Researcher: What surface does this antibody Fv cover on its target, a DUF2283 domain-containing protein from Planctomycetaceae?
Target: MKFVRYNDQVAVIVKSGQELLAENPGSDLDNHLGLWFGEVNEAGRPIVYTIPEEHVDAAETVSPIYQH
Starting design: VH: QVQLQESGPGLVKPSETLSLTCTVSGGSISNSDYYWGWIRQPPGKGLEWIGSINYKGTTDYNPSLKSRVTISVDTSKNQFSLKMNSMTAADTAVYYCARIPEILVDADTNEWIRYFDYWGQGTLVTVSS VL: QSALTQPPSVSGAPGQRVAISCTGSSAFFERSIFVHWYQQLPRTAPKLLIYGLNQRPSGVPDRFSGSQSGTSASLVITGLQPEDEADYFCQSFVNSTGVSVFGTGTKVTVL

This is the structural model for those sequences.
């Protein structure tokens, strides 16, 4: 899994810009990432936010939620 | 850091037109990721969204205000504007401009969110004879 | 226009937990809508506190969280602090119409 930081929170990249564009033809989403912050909706599906790639930073490979 | 600043007259006579401008600095109004919006708040009361516009001039308006509201954008000046006709005392409020990210959150259902992440300081508009 | 209804006020002592509800019509919430939250300190502009389900902008303390269940959304403040005394507004976006709707507002008082 690849980890990034957005608004000082760690997220997992679950979709590339190519995948987002293929799923949304005619969009400008090729410059975006699908980020998962561990959230699920009431149906139990992951909530994936499309965030501009330029707004994310590199992060460590281990989620900080296990830190004390 | 993106900043927004409202400008325009603070006093408007009844039946006249309000004209406000929001100047954006530290970012570009031409960015396709954002809408730009106007929100008002009568003194001591809640928030009311007026309308929003993107860099292409695509607009959405509050249905209760739509008949007398026009929002426009000038990308060359990095500004967007509000005109509201037929002002009355009930329109006395603090007027805010704000940036509105638009984010896809469910591609299967084509669900998007819009929220107001940066706000101007607000400008009081009083409607009085 | 459809309203998002909030209690007019809630209160708590420092260190306590308070929750602010945001309730729309059943049709409004049946599509798993997202509710965003704003804090407004006296005589200032609103400030984004929570967007999406439970996302915090940089600088917002993790004692603020959002949740959603059925026809209601909630803002939860744990470890209540004196500086949390403010007005709080929920907001949602209706995809089919392009309309944004604010809640009625809740005053939080710290005892």
């Amino acid at each position: 899994m690849k980890f990034v930081r957005y608004n000082d929170q760690v997220a997992v990249i679950v979709k590339s810009g190519q995948e987002l564009l293929a799923e949304n033809p005619g969009s400008d989403l090729d410059n975006h990432l699908g980020l998962w912050f561990g959230e699920v909706n009431e149906a139990g599906r992951p909530i994936v936010y499309t965030i501009p790639e330029e707004h994310v930073d590199a992060a460590e490979t281990v989620s900080p939620i296990y830190q004390h | 850091q993106v900043q927004l600043q409202e400008s325009g007259p603070g006093l408007v006579k009844p039946s006249e037109t309000l004209s406000l401008t929001c100047t954006v600095s530290g970012g570009s109004i031409s960015n396709s990721d954002y809408y730009w919006g106007w929100i008002r708040q009568p003194p001591g009361k809640g928030l009311e969204w007026i309308g929003s516009i993107n860099y292409k001039g695509t607009t959405d308006y509050n249905p209760s205000l739509k008949s007398r509201v026009t929002i426009s954008v000038d990308t060359s000046k990095n500004q967007f504007s509000l005109k509201m006709n037929s002002m009355t005392a009930a329109d006395t409020a603090v007027y805010y401009c704000a940036r509105i990210p638009e984010i896809l959150v469910d591609a299967d259902t084509n669900e998007w969110i819009r929220y107001f992440d940066y706000w101007g300081q607000g400008t009081l508009v009083t409607v009085s004879s | 226009q459809s309203a998002l209804t909030q209690p007019p006020s809630v209160s708590g002592a420092p260190g306590q937990r308070v929750a602010i509800s945001c309730t729309g019509s059943s049709a409004f919430f049946e599509r798993s809508i997202f509710v965003h939250w704003y804090q407004q300190l006296p005589r200032t502009a609103p400030k984004l506190l929570i967007y999406g389900l439970n996302q915090r902008p940089s600088g917002v303390p993790d004692r603020f969280s959002g949740s959603q269940s059925g026809t209601s959304a909630s803002l939860v403040i744990t470890g209540l602090q004196p500086e949390d005394e403010a007005d709080y507004f929920c907001q949602s976006f209706v995809n089919s119409t392009g309309v944004s709707v604010f809640g009625t507002g809740t005053k939080v008082t710290v005892l």

Modeller: It covers the target strand from Val48 to Pro52 and nearby loops, including acidic Asp8, Glu39 and Glu42, mainly using heavy CDR3 and light CDR2. Numbering is sequential along each chain, and antibody residues are marked heavy or light. All structures and outcomes here are computed, not measured.

Researcher: Does heavy Leu104→Tyr/light Gln55→Asn bind more tightly than the start?

Modeller: No, about as tightly in the prediction, so the start remains the running best. Heavy Tyr104 keeps leucine's packing and backbone hydrogen bonds with target Thr50. The shorter light Asn55 loses target Glu39 but hydrogen-bonds to Tyr49.

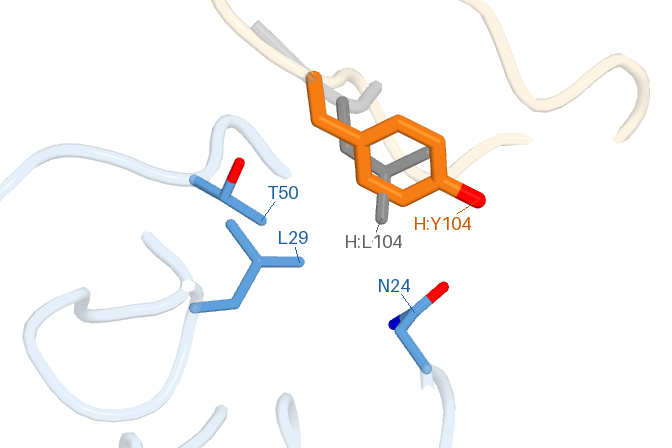
Heavy Leu104→Tyr near target Asn24, Leu29 and Thr50, with the old side chain gray, the new orange and target residues blue. These views use one predicted model apiece and draw its polar contacts as dashes; the text goes by what most predictions agree on, which may be fewer bonds.

Researcher: Quick check on heavy Ile103→Thr: gain, loss, or wash?

Modeller: A predicted loss. Both residues rest against target Tyr49 and Thr50, so the contacts alone don't explain it. Smaller, polar threonine probably buries less hydrophobic surface.

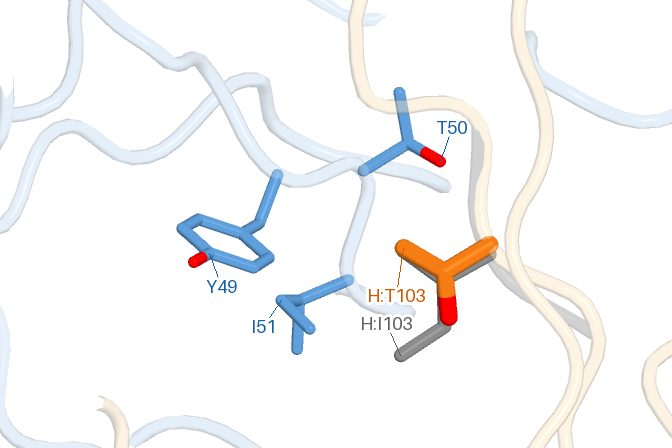
Heavy Ile103→Thr beside target Tyr49, Thr50 and Ile51.

Researcher: Does heavy Leu104→Thr/light Asn54→Ser favour binding or disfavour it?

Modeller: It strongly disfavours predicted binding, and no reliable pose emerges. The original residues make backbone hydrogen bonds with target Thr50 and Glu39 respectively. Either change could be responsible.

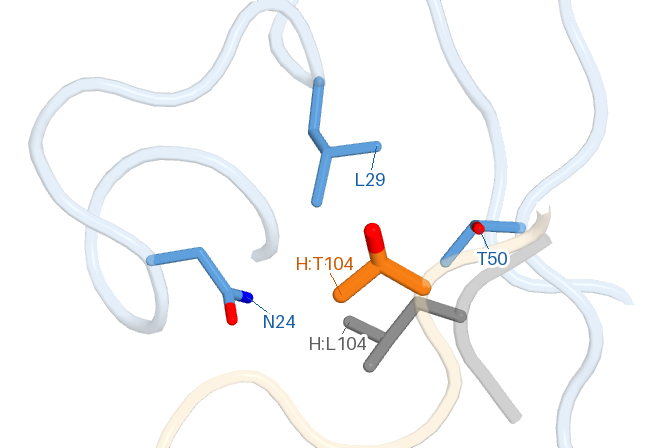
Heavy Leu104→Thr, laid onto the earlier pose, near target Asn24, Leu29 and Thr50.

Researcher: If I introduce heavy Asp33→Tyr/heavy Ile113→Thr, does binding go down?

Modeller: Yes, it is predicted to drop, and the placement is uncertain. Heavy Asp33 hydrogen-bonds to target His32 and lies against Pro52, while heavy Ile113 only grazes target Tyr49. Tyrosine would remove a like charge near target Glu54 but may be too bulky; the two effects can't be separated.

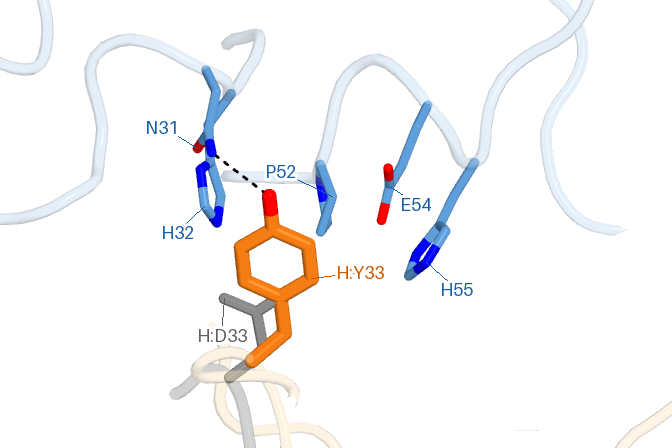
Heavy Asp33→Tyr near target His32, Pro52 and Glu54.

Researcher: Does light Leu53→Arg/light Ser58→Asp bind more tightly than the running best?

Modeller: No, less tightly in the model, with no dependable pose. Light Leu53 lies against target Glu39 and Ile47, and light Ser58 hydrogen-bonds to target Asp8. Arginine may disturb that packing, or aspartate may repel Asp8.

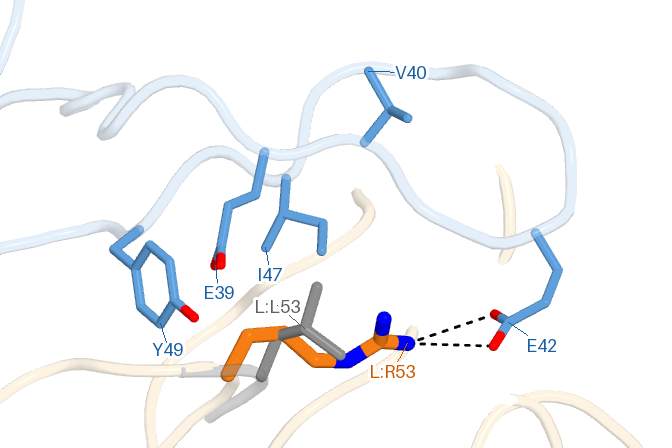
Light Leu53→Arg near target Glu39, Ile47 and Tyr49.

Researcher: And light Gln55→Arg: gain, loss, or wash?

Modeller: A large predicted gain, making this the running best. Arginine keeps glutamine's packing against target Phe37, Glu39 and Tyr49, turns the Glu39 hydrogen bond into a salt bridge, and adds a hydrogen bond to target Gln9. A long side chain with a positive tip seems to suit this aromatic and acidic patch.

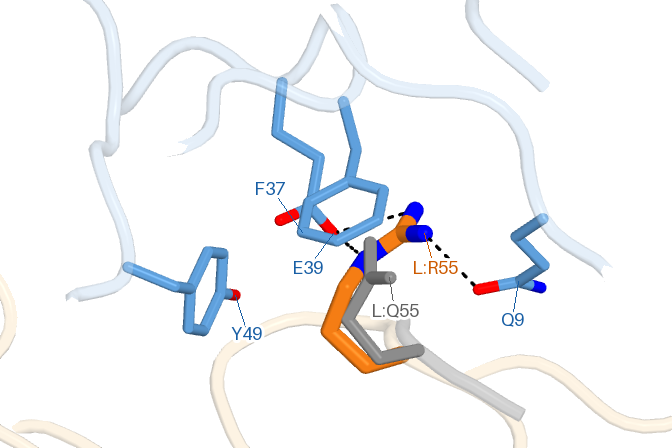
Light Gln55→Arg among target Gln9, Phe37, Glu39 and Tyr49.

Researcher: Does heavy Pro101→Tyr/heavy Asp106→Ile favour binding?

Modeller: It favours predicted binding, and both changes join light Arg55 in the running best. Proline had no steady contact, whereas heavy Tyr101 packs and hydrogen-bonds with target His55. Heavy Ile106 trades a salt bridge with target Lys15 for packing against Lys15 and Thr50, keeping the backbone bond to Val48. This design can't apportion the credit.

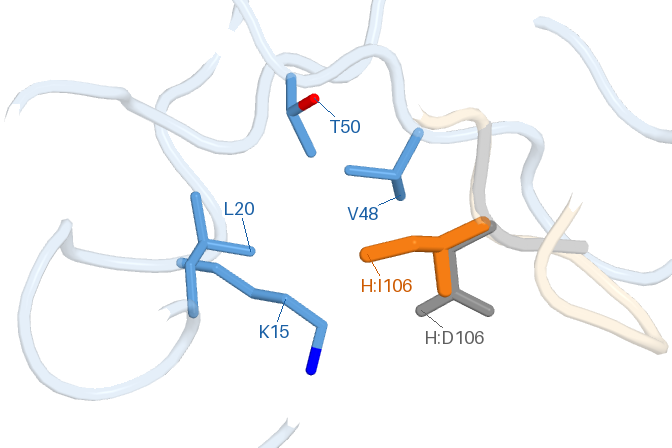
Heavy Asp106→Ile near target Lys15, Val48 and Thr50.

Researcher: If I introduce heavy Ala107→Ser, does binding go down?

Modeller: No, the prediction holds steady, so alanine stays. Alanine makes a backbone hydrogen bond to target Arg45 and sits against Ile47. Serine only brushes target Asn41, Pro46 and Ile47, which suggests the alanine contacts contribute little.

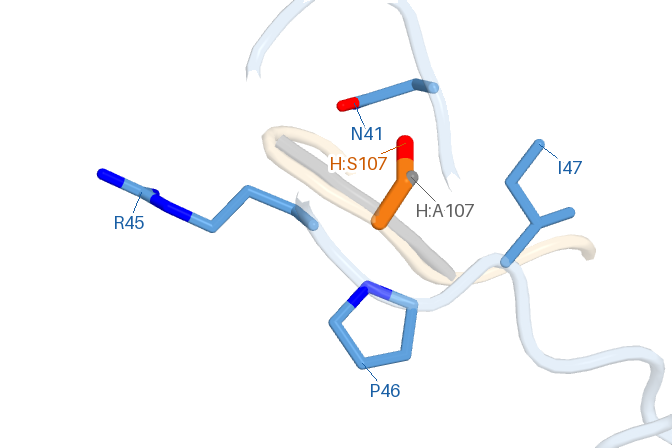
Heavy Ala107→Ser near target Asn41, Arg45, Pro46 and Ile47.

Researcher: Does heavy Leu104→Met bind more tightly than the running best?

Modeller: No, just as tightly in the model, so it isn't kept. Methionine retains the target Thr50 contacts and also reaches Asn24 and Leu29. With tyrosine tolerated too, the backbone pairing may matter more than which large side chain sits here.

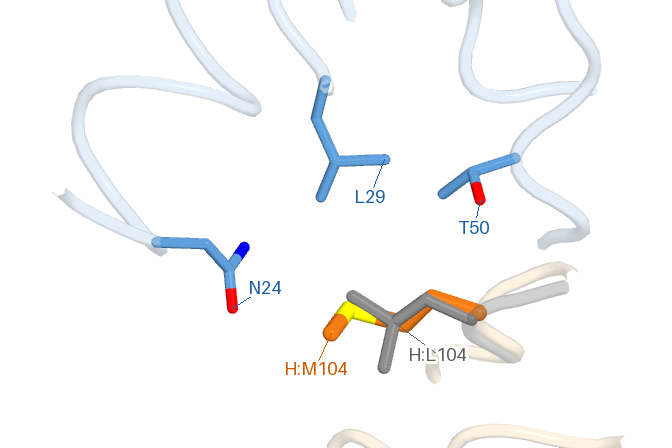
Heavy Leu104→Met near target Asn24, Leu29 and Thr50.

Researcher: Gain, loss, or wash for heavy Ala107→Ser/heavy Tyr115→Pro?

Modeller: A predicted wash, and neither is kept. Serine touches target Ile47 without the Arg45 bond, and proline gives up a faint contact with target Tyr6. Heavy Tyr101 gains a hydrogen bond to Tyr6, while light Tyr51 loses its bond to target Asn7.

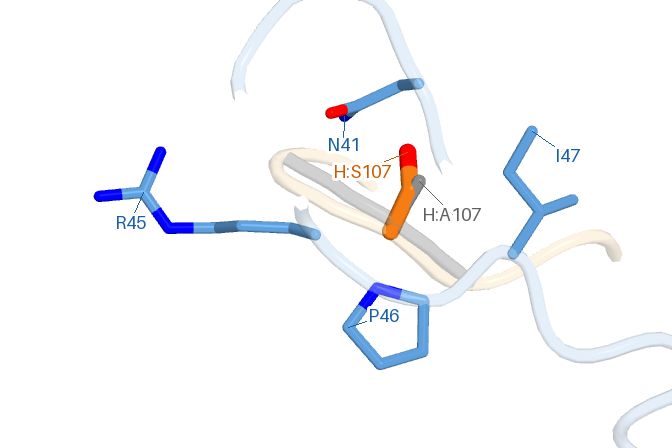
Heavy Ala107→Ser near target Arg45 and Ile47.

Researcher: Does light Tyr51→Pro favour binding or disfavour it?

Modeller: It strongly disfavours it in the prediction. This framework position loses its hydrogen bond to target Asn7, and neighbouring light Leu53 and Asn54 lose their backbone bonds to target Tyr49 and Glu39. Proline plausibly distorts the entry to light CDR2.

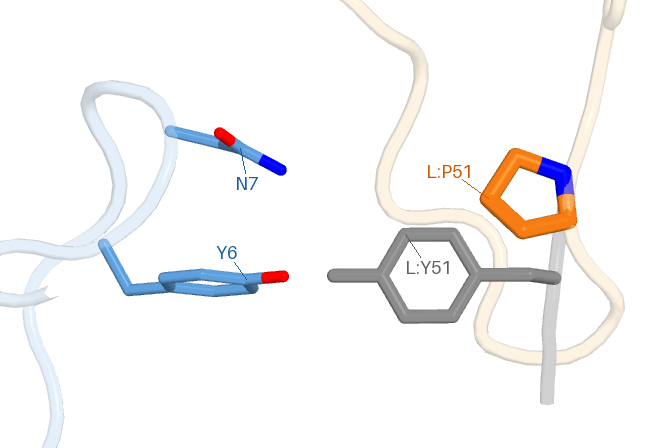
Light Tyr51→Pro near target Tyr6 and Asn7.

Researcher: If I introduce heavy Ile106→Asp/light Gly52→Glu, does binding go down?

Modeller: Yes, the predicted drop is large, and the pose is unresolved. The heavy change removes the isoleucine that packs against target Lys15 and Thr50. Earlier designs accommodate that aspartate, though, so I suspect crowding where light Gly52 skims target Tyr49. Neither change is isolated.

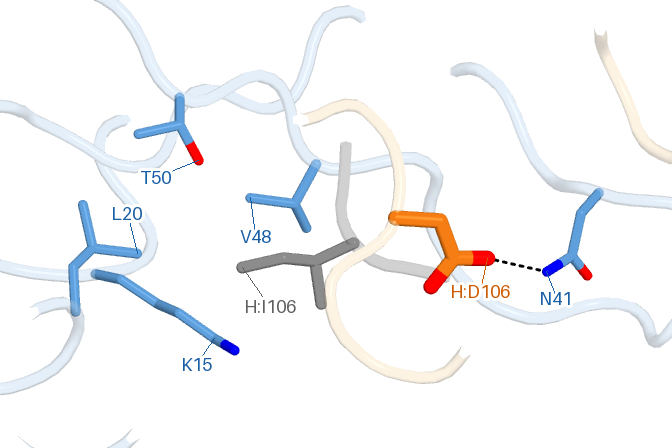
Heavy Ile106→Asp near target Lys15, Val48 and Thr50.

Researcher: Does heavy Ala107→Thr/light Ser58→Tyr bind more tightly?

Modeller: No, computed binding is about equal, and the running best stands. Threonine keeps target Ile47 but loses the Arg45 bond. Tyrosine replaces serine's hydrogen bond to target Asp8 with packing.

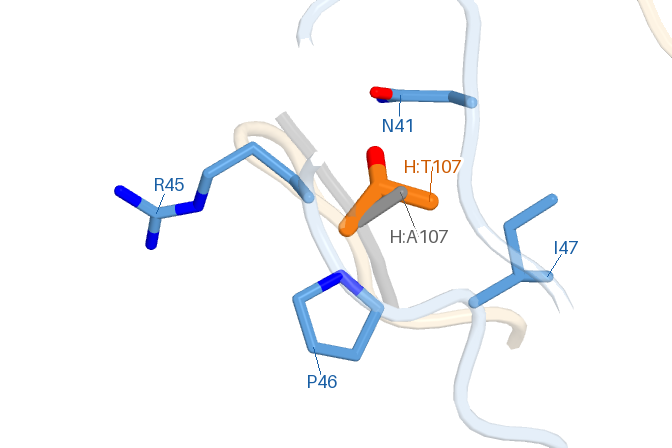
Heavy Ala107→Thr near target Arg45, Pro46 and Ile47.

Researcher: Quick check on light Tyr51→Asp: gain, loss, or wash?

Modeller: A predicted loss. The target Asn7 bond goes, as does packing by light Phe34 on target Ile47 and heavy Ile106 on target Thr50. An earlier design loses that Asn7 bond without penalty, so the tyrosine ring may matter more as support for the surrounding loops.

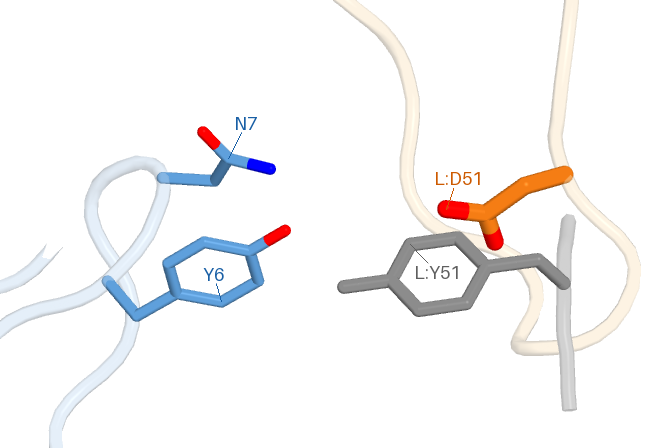
Light Tyr51→Asp near target Tyr6 and Asn7.

Researcher: Does light Ser58→Tyr alone favour binding or disfavour it?

Modeller: Neither, the model suggests, so serine stays. Packing against target Asp8 again replaces the hydrogen bond, apparently an even trade.

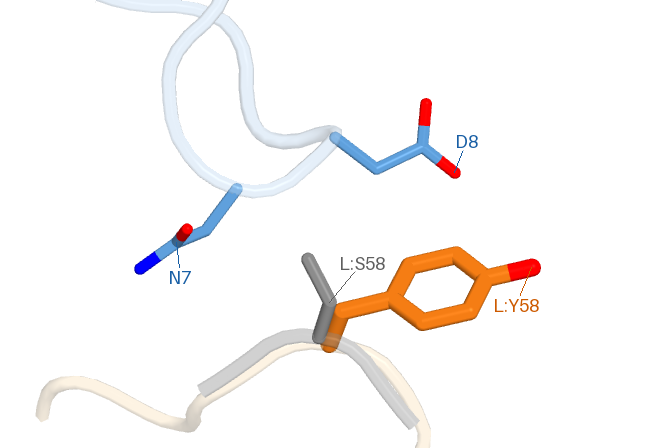
Light Ser58→Tyr near target Asn7 and Asp8.

Researcher: If I introduce heavy Tyr101→Leu, does binding go down?

Modeller: No, it is expected to hold steady, and tyrosine stays. Leucine loses target His55 and only grazes Tyr6. The His55 contact therefore looks dispensable, hinting that heavy Ile106, or simply replacing proline, explains the earlier paired gain.

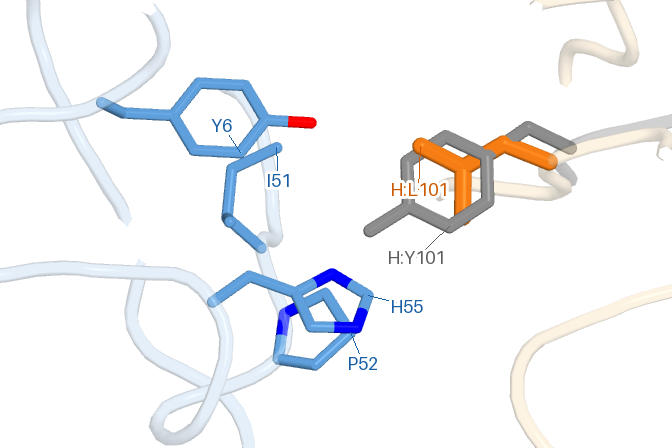
Heavy Tyr101→Leu near target Tyr6, Pro52 and His55.

Researcher: Does light Leu53→Met bind more tightly than the running best?

Modeller: No, about as tightly by prediction, so leucine stays. Methionine preserves the packing against target Glu39 and Ile47 and the backbone bond to Tyr49. Also reaching target Asn41 brings no evident benefit.

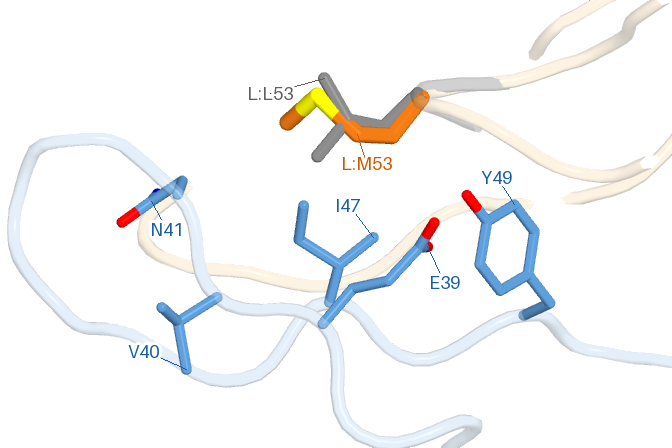
Light Leu53→Met near target Glu39, Asn41, Ile47 and Tyr49.

Researcher: Gain, loss, or wash for heavy Ile106→Asn/light Asn54→Arg?

Modeller: A large predicted loss. Heavy Asn106 bonds to the target Val48 backbone but no longer packs against Lys15 and Thr50. Light Arg54 swaps a backbone bond to target Glu39 for a salt bridge. Either trade could be costly, especially as light Arg55 already pairs with Glu39.

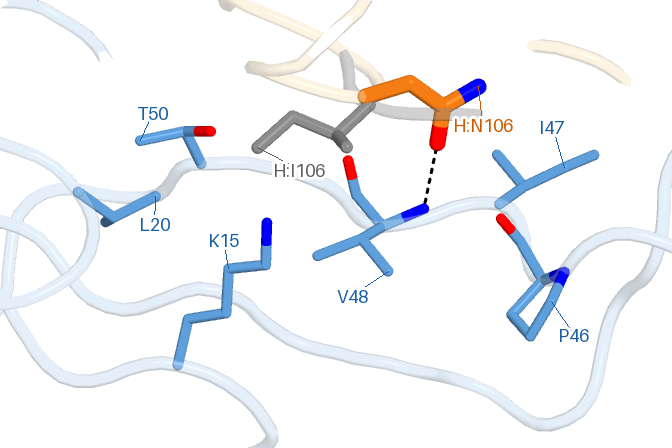
Heavy Ile106→Asn near target Lys15, Val48 and Thr50.

Researcher: Which design is best overall?

Modeller: Heavy Pro101→Tyr/heavy Asp106→Ile/light Gln55→Arg, which is predicted to bind far better than the start, with a confidently modelled interface.
Final design: VH: QVQLQESGPGLVKPSETLSLTCTVSGGSISNSDYYWGWIRQPPGKGLEWIGSINYKGTTDYNPSLKSRVTISVDTSKNQFSLKMNSMTAADTAVYYCARIYEILVIADTNEWIRYFDYWGQGTLVTVSS VL: QSALTQPPSVSGAPGQRVAISCTGSSAFFERSIFVHWYQQLPRTAPKLLIYGLNRRPSGVPDRFSGSQSGTSASLVITGLQPEDEADYFCQSFVNSTGVSVFGTGTKVTVL

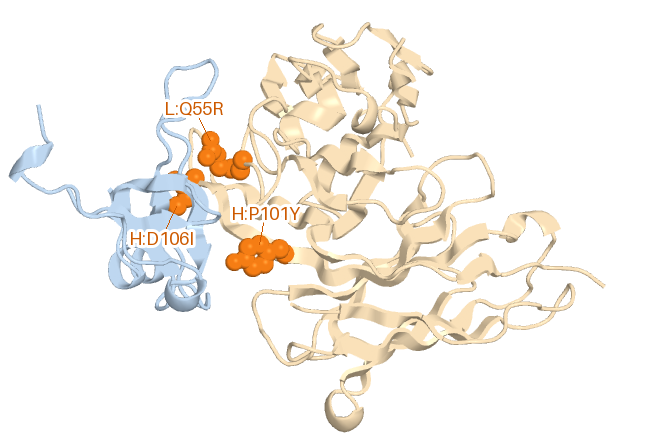
The final complex, with the target pale blue, the binder pale orange and changed side chains as orange spheres.

Researcher: What does this target want from a binder?

Modeller: Most clearly, the predictions favour arginine at light 55, spanning target Phe37, Glu39 and Tyr49. They also favour heavy CDR3 pairing its backbone with target Val48 and Thr50, with isoleucine at heavy 103, a large side chain at heavy 104 and probably a hydrophobic one at heavy 106. Light 51 prefers its tyrosine, and light 53 accepts leucine or methionine. Heavy 101, heavy 107 and light 58 tolerate some variation.

The predictions argue against threonine at heavy 103 and proline or aspartate at light 51. On weaker evidence from paired changes, they discourage bulk at light 52 or heavy 33, replacing light Asn54, arginine at light 53 and negative charge beside target Asp8.